Nanobody design against the ParE toxin

An arginine projecting from a strand was the most distinctive residue of this site on ParE, the toxin of an archaeal type II toxin-antitoxin system, parDE. All structures and changes in binding described here were computed, not measured.

Target sequence: MLLNIMYEIRSIPLFDDVFSKIIPLNKQDDFKRRILKLSENPYAGKPLGYKYLREIKLDKFRVYYMVFDKEVIVLLITVSDKKTQKKTIDFIKQNTHLFKEIVKNINNKGVM

Starting nanobody: QVQLQESGGGLVQAGGSLRLSCAASGSIISIYTMGWYRQAPGKQRELVAHSSSSGSAIYADSVKGRFTISRDNAKNTVYLQMNSLKPEDTAVYYCNAIVSVSGPPLDQYWGQGTQVTVSS

Folding the sequences together gives this model.
Amino acid sequence: MLLNIMYEIRSIPLFDDVFSKIIPLNKQDDFKRRILKLSENPYAGKPLGYKYLREIKLDKFRVYYMVFDKEVIVLLITVSDKKTQKKTIDFIKQNTHLFKEIVKNINNKGVM
Amino acid sequence: QVQLQESGGGLVQAGGSLRLSCAASGSIISIYTMGWYRQAPGKQRELVAHSSSSGSAIYADSVKGRFTISRDNAKNTVYLQMNSLKPEDTAVYYCNAIVSVSGPPLDQYWGQGTQVTVSS
């Protein structure tokens, strides 16, 4: 039996900016469709030291995201190529608390 | 939560210049779209400038060529350089950080504002 739980896919401005700059225009729609599959299977990507921090490989590019099971959200963080992968992962790991805070505030907007 | 504090407002003669600063704390500006808005008495708040996370800028037509938005990520600070000021630039100026861009409602944070008054 298929689960009907669909994760909401959200992005931060960093993701949108880098994606639009480095992904060729003629591939962007295809990549968006492939990213949208994370809505049904958020753990499809490779874990990056934490279960909730993942990457998927789209051609020569990597898309980095975090999974928030309680909020039912996938947060798209940024994109890299292979050359900048290590630097990008280090940046994300150093700032995971900020990304968690962003999702917490989305989840809390109806409470206050 | 990101907190934003504007400074650098004041009274200036027409044709003069001011530089506004927006110091951010509790987060890093390099992951957000940052912006400046202004609100004159009796008017709606209006966009002045946006800076993407990579530093690409968009300006309102009324300020294009006179105002420049910039960032210093090391100081976690956004600036608005305002040149050739006119009396119609008189307003409270607000710093803004856009946190998430996908789906309404848009999550964003505002500073308290700084008054700019341009005398003729």
């Amino acid at each position: 039996m298929l689960l009907n739980i669909m994760y909401e896919i959200r992005s931060i401005p960093l993701f949108d900016d880098v994606f639009s700059k480095i992904i060729p225009l003629n591939k962007q729609d295809d990549f968006k469709r492939r990213i949208l599959k994370l809505s049904e299977n958020p753990y499809a990507g490779k874990p990056l030291g934490y279960k909730y921090l993942r990457e998927i490989k789209l051609d020569k590019f990597r898309v980095y995201y975090m999974v928030f099971d309680k909020e039912v959200i996938v947060l798209l963080i940024t994109v890299s190529d292979k050359k900048t992968q290590k630097k990008t992962i280090d940046f994300i790991k150093q700032n995971t608390h900020l990304f968690k805070e962003i999702v917490k505030n989305i989840n809390n907007k109806g409470v206050m | 939560q990101v907190q934003l504090q504007e400074s650098g407002g004041g009274l200036v003669q027409a044709g003069g210049s001011l530089r506004l600063s927006c110091a951010a704390s509790g987060s890093i500006i390099s992951i957000y779209t940052m912006g400046w808005y202004r609100q004159a008495p009796g008017k709606q708040r209006e966009l002045v400038a946006h800076s993407s996370s990579s530093g690409s800028a968009i300006y309102a037509d009324s300020v294009k060529g006179r105002f420049t938005i910039s960032r210093d990520n090391a100081k976690n600070t956004v600036y608005l350089q305002m040149n050739s000021l006119k009396p119609e630039d008189t307003a409270v100026y607000y710093c803004n950080a856009i946190v998430s861009v996908s789906g309404p409602p848009l999550d964003q944070y505002w500073g308290q504002g700084t008054q700019v008054t341009v005398s003729s």

With each chain numbered sequentially, that arginine was R10. In the starting model the nanobody's CDR3 lay against target R10 and S11, CDR1 covered P13 and a hydrophobic patch of L14, F91, L98 and F99, and CDR2 hydrogen-bonded to the target's D17.

1. P104Q replaced a CDR3 proline that had no consistent contact with the target. When it was introduced, the predicted complex was far weaker. The nanobody could not be placed reliably, so the proline may have been holding the loop in shape.

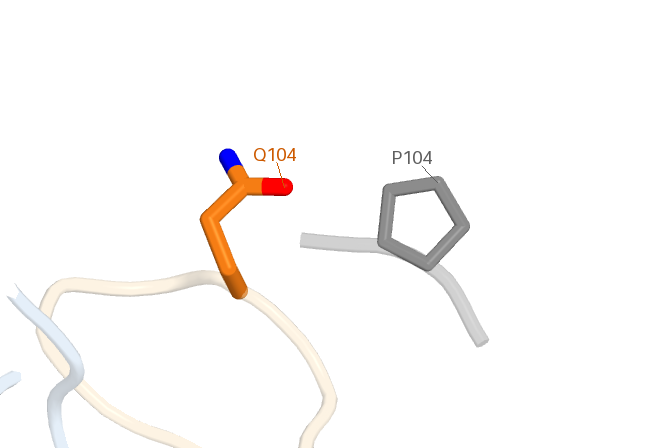
P104Q overlaid on the earlier pose, with the old side chain gray, the new one orange, and no target residue (blue in other close-ups) near enough to draw. These views use one predicted model apiece and draw its polar contacts as dashes; the text follows the consensus of the predictions, so the two can differ.

2. S27I enlarged a CDR1 serine that grazed target L98. What came of it was a steep decline in predicted binding. No dependable pose emerged, but a bulky hydrocarbon perhaps fitted poorly at the rim of the patch.

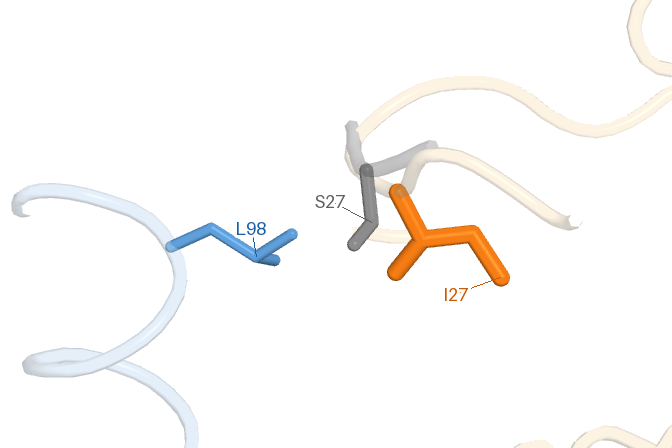
S27I beside target L98.

3. V99P changed a CDR3 valine resting against target I102. With it, the modelled complex seemed more loosely bound. The proline still met I102, but binder I31 lost its backbone hydrogen bond to target L14 and its packing against L14 and F91. Constraining CDR3 probably shifted the seating of CDR1.

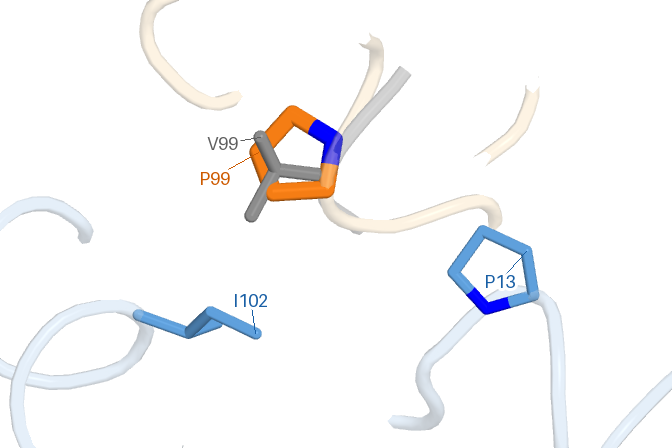
V99P with target P13 and I102.

4. V101P altered a CDR3 valine that paired backbone to backbone with target S11 and leaned on D16. For predicted binding it was about neutral, and it was not carried forward. Proline, which has no amide hydrogen, only brushed S11, but a new hydrogen bond from the backbone of binder P104 to target R10 may have compensated.

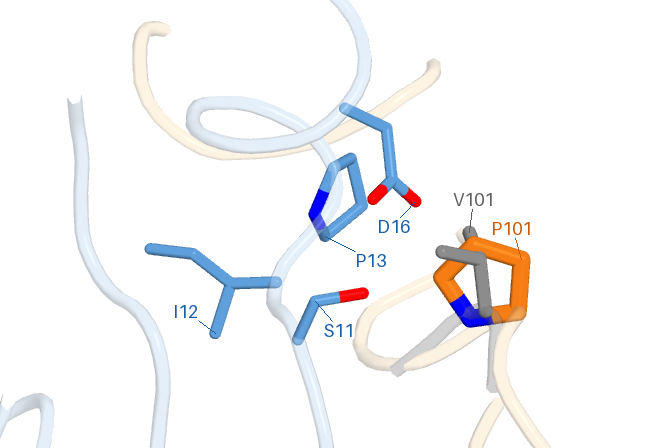
V101P with target S11, I12, P13 and D16.

5. P105D put an acid in place of a CDR3 proline in marginal contact with target R10. The complex was predicted to form more readily, and this became the working design. The aspartate also only skimmed R10, so direct contacts did not explain the gain. Longer-range attraction to the arginine or a freer backbone could have contributed.

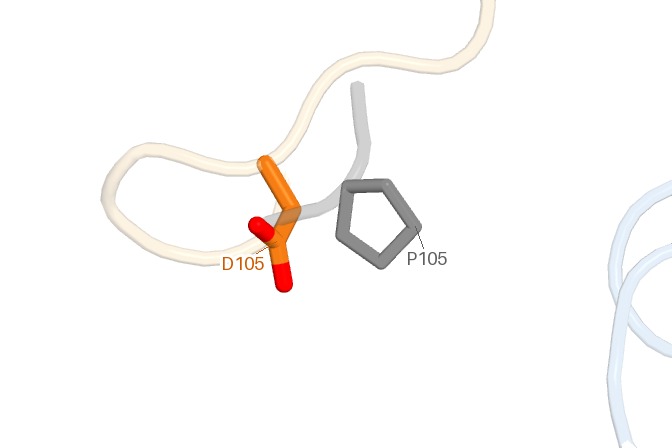
P105D, with the old binder overlaid on the new pose.

6. P104Q came up again, now alongside D105, with the proline still making no lasting target contact. When it was introduced, the computed complex was much weaker. The glutamine reached target V111 and other contacts formed, including binder I28 against target N95, but binder I31 lost its hold on target L14 and F91. The new contacts apparently could not make up for displacing CDR1.

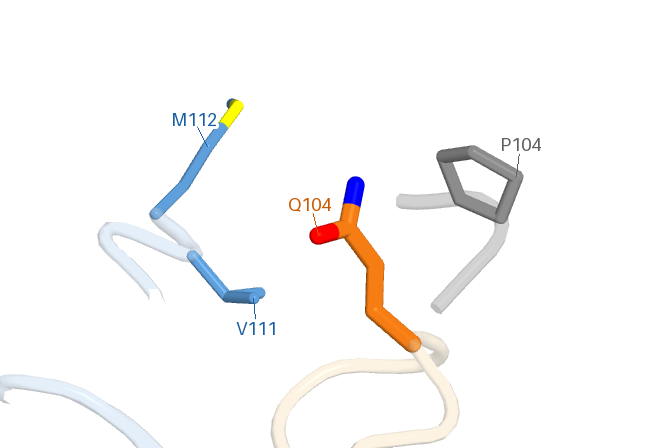
P104Q with target V111 and M112, the old binder overlaid on the new pose.

7. V101E put a charge on the CDR3 residue whose backbone bonded to target S11. The result was a sharp drop in expected binding, with no trustworthy pose. Since proline had been tolerated here, the likelier trouble was the glutamate's length or charge, perhaps repelled by target D16, which the valine had touched in the starting model.

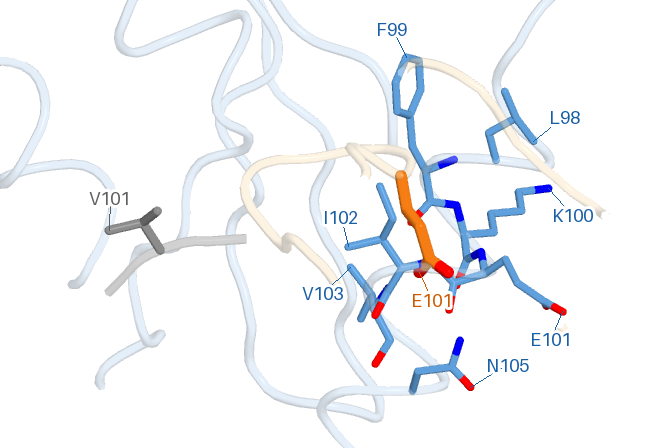
V101E overlaid on the earlier pose, with target residues including L98, E101, I102 and N105.

8. S100G removed a CDR3 side chain that hydrogen-bonded to target R10. With glycine, the modelled complex seemed more loosely bound. The residue now made only glancing contact with target S11 and P13, and binder V101 lost its backbone bond to S11. The serine plausibly both held the arginine and steadied the loop against the strand.

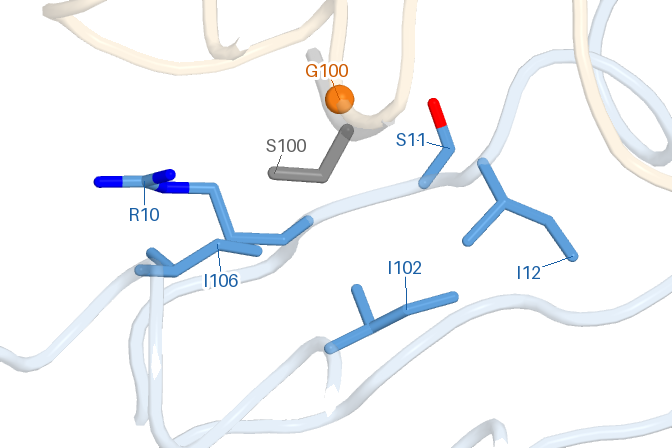
S100G with target R10, S11, I12, I102 and I106.

9. I31K replaced the CDR1 isoleucine that nestled among target L14, F91 and F99 and shared a backbone hydrogen bond with L14. For predicted binding it was severely detrimental. No convincing pose was found, probably because burying a charged amine among leucine and phenylalanine side chains is costly.

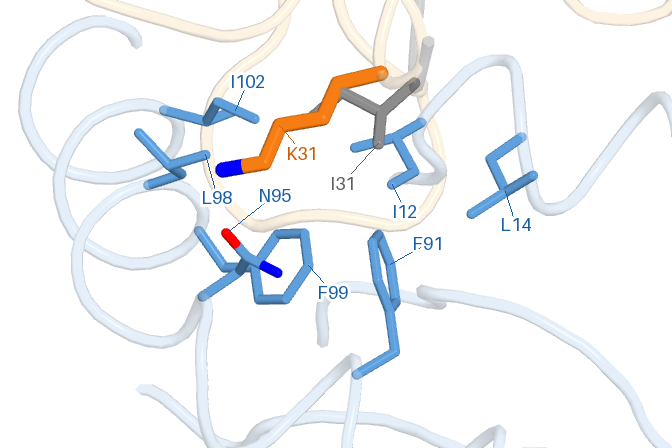
I31K overlaid on the earlier pose, with target residues including L14, F91 and F99.

10. S102T added a methyl group to a CDR3 serine that hydrogen-bonded to target E8 and lay against R10. The complex was expected to form less readily. The threonine bonded through its backbone to R10 and also to the backbone of target S11, but the E8 bond was gone. Branching may have forced a less favorable fit along the strand.

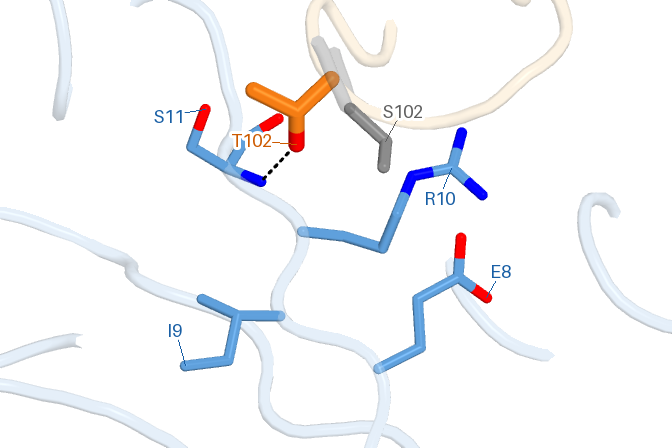
S102T with target E8, I9, R10 and S11.

11. S53N lengthened a CDR2 serine that touched target L14 and hydrogen-bonded to D17. When it was introduced, the predicted complex was far weaker, and its geometry was uncertain. Asparagine can also donate hydrogen bonds, which suggested a problem of size or reach.

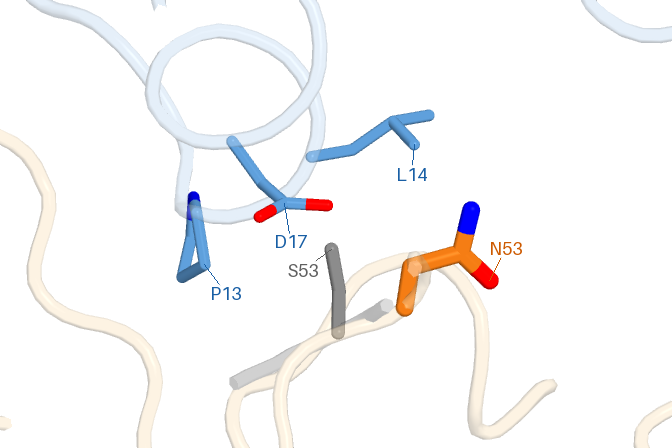
S53N with target P13, L14 and D17.

12. S53W put a large aromatic ring at the same serine, beside target L14 and D17. What followed was a large decline in computed binding. There was no reliable pose to inspect, but the ring presumably had too little room to profit from the nearby leucine.

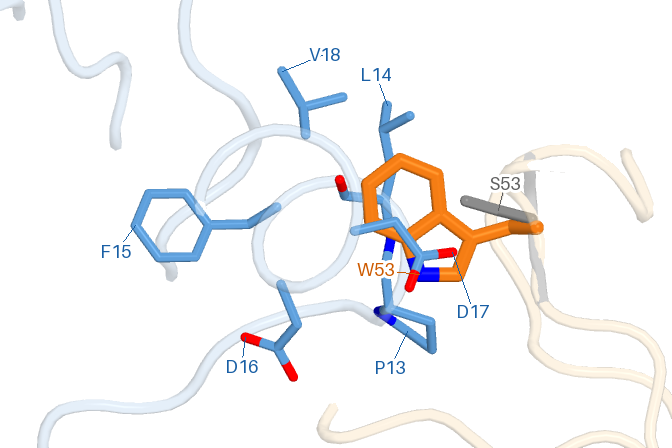
S53W overlaid on the earlier pose, with target P13 through V18.

13. S53R exchanged that serine, with its hydrogen bond to target D17, for a positively charged residue. With arginine, the modelled complex seemed much more loosely bound and had no well-defined arrangement. Even a charge complementary to D17 did not help, so all three replacements pointed to a tight space suited to a small hydroxyl.

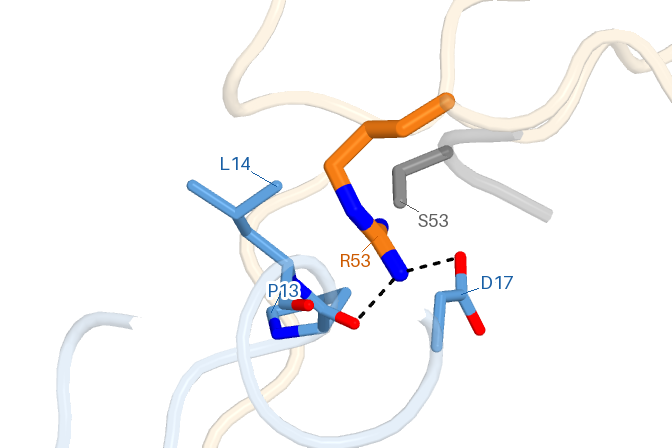
S53R with target P13, L14 and D17.

14. S102D placed an acid at the CDR3 serine that contacted target E8 and R10. For predicted binding it was strongly detrimental. The aspartate stayed against R10 and formed a salt bridge with it, but lost the hydrogen bond to E8, as threonine had. Repulsion from that glutamate may explain why the penalty was larger this time.

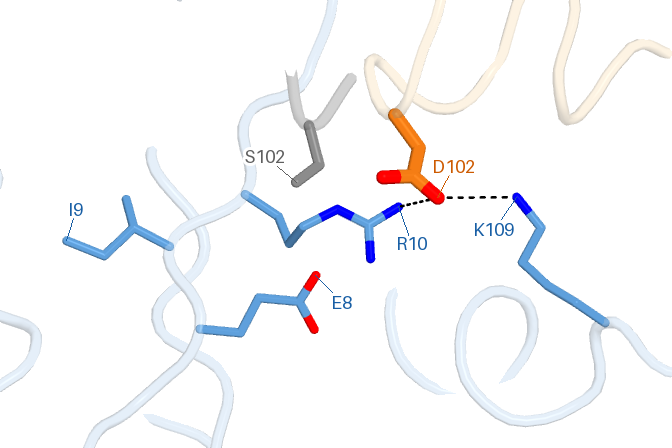
S102D with target E8, I9, R10 and K109.

15. T33V swapped a hydroxyl for a methyl on the CDR1 threonine that sat against target P13. The complex was predicted to form far less readily, and no pose could be trusted. The two side chains are nearly the same shape, so the hydroxyl probably mattered, although the target contacts did not show why.

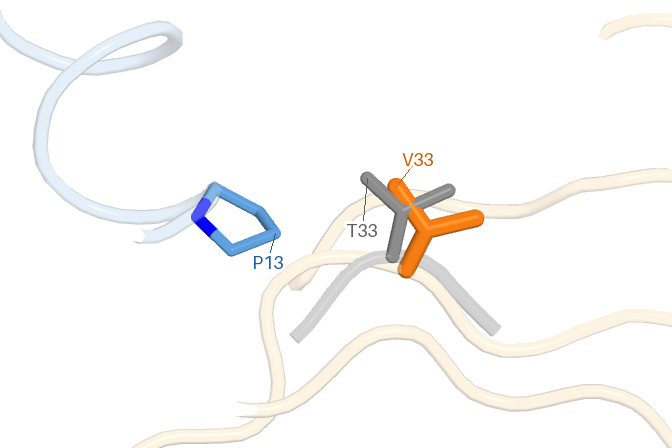
T33V overlaid on the earlier pose, with target P13.

16. S27T modestly enlarged the CDR1 serine at the fringe of target L98. When it was introduced, the computed complex was essentially no different, and the working design kept its serine. Threonine grazed L98 just as lightly. Set against isoleucine, it suggested that this position accepted a branch if the side chain stayed small and polar.

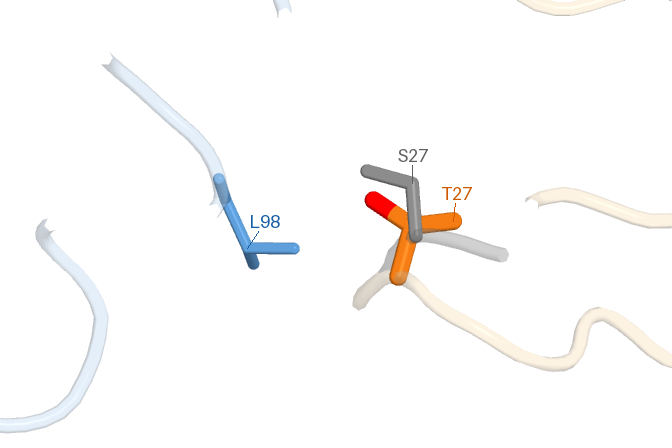
S27T beside target L98.

17. L106K replaced a CDR3 leucine that had no persistent target contact. What came of it was a large improvement in predicted binding, and the change was kept. The lysine itself only brushed target R10, while binder S102 gained a hydrogen bond to the backbone of target I9. The benefit was probably indirect, with a water-friendly side chain letting the loop settle better along the strand.

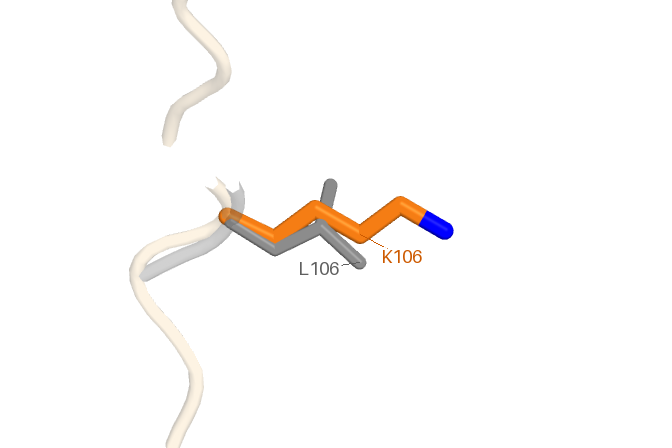
L106K, with no target residue near enough to draw.

The best design overall carried P105D and L106K and was predicted to bind far better than the starting nanobody.

Final sequence: QVQLQESGGGLVQAGGSLRLSCAASGSIISIYTMGWYRQAPGKQRELVAHSSSSGSAIYADSVKGRFTISRDNAKNTVYLQMNSLKPEDTAVYYCNAIVSVSGPDKDQYWGQGTQVTVSS

Its interface was modelled with confidence. Binder D105 now formed a salt bridge with target R10, despite lying near the like charge of E8, and binder D107 formed another with target K109 while resting on I106.

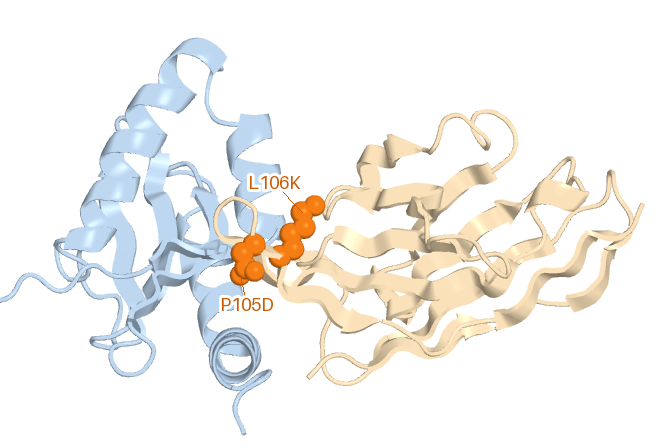
The final complex, with the target pale blue, the binder pale orange and the changed side chains, D105 and K106, as orange spheres.

Against this target, the predictions favor hydrophobic side chains at binder positions 28 and 31 to cover the patch around target F91, with threonine at 33 against target P13. They favor serines at binder 53 and 54 to bond to target D17, and at 100 and 102 to engage target R10 and E8, with an uncharged residue at 101 beside target S11. Further along CDR3 they prefer proline at 104, aspartate at 105 and lysine at 106. In the binder they disfavor lysine at 31, acids at 101 or 102, larger side chains at 53 or 102, a bulky hydrophobe at 27, and changes likely to disturb the CDR3 backbone, such as proline at 99 or glycine at 100.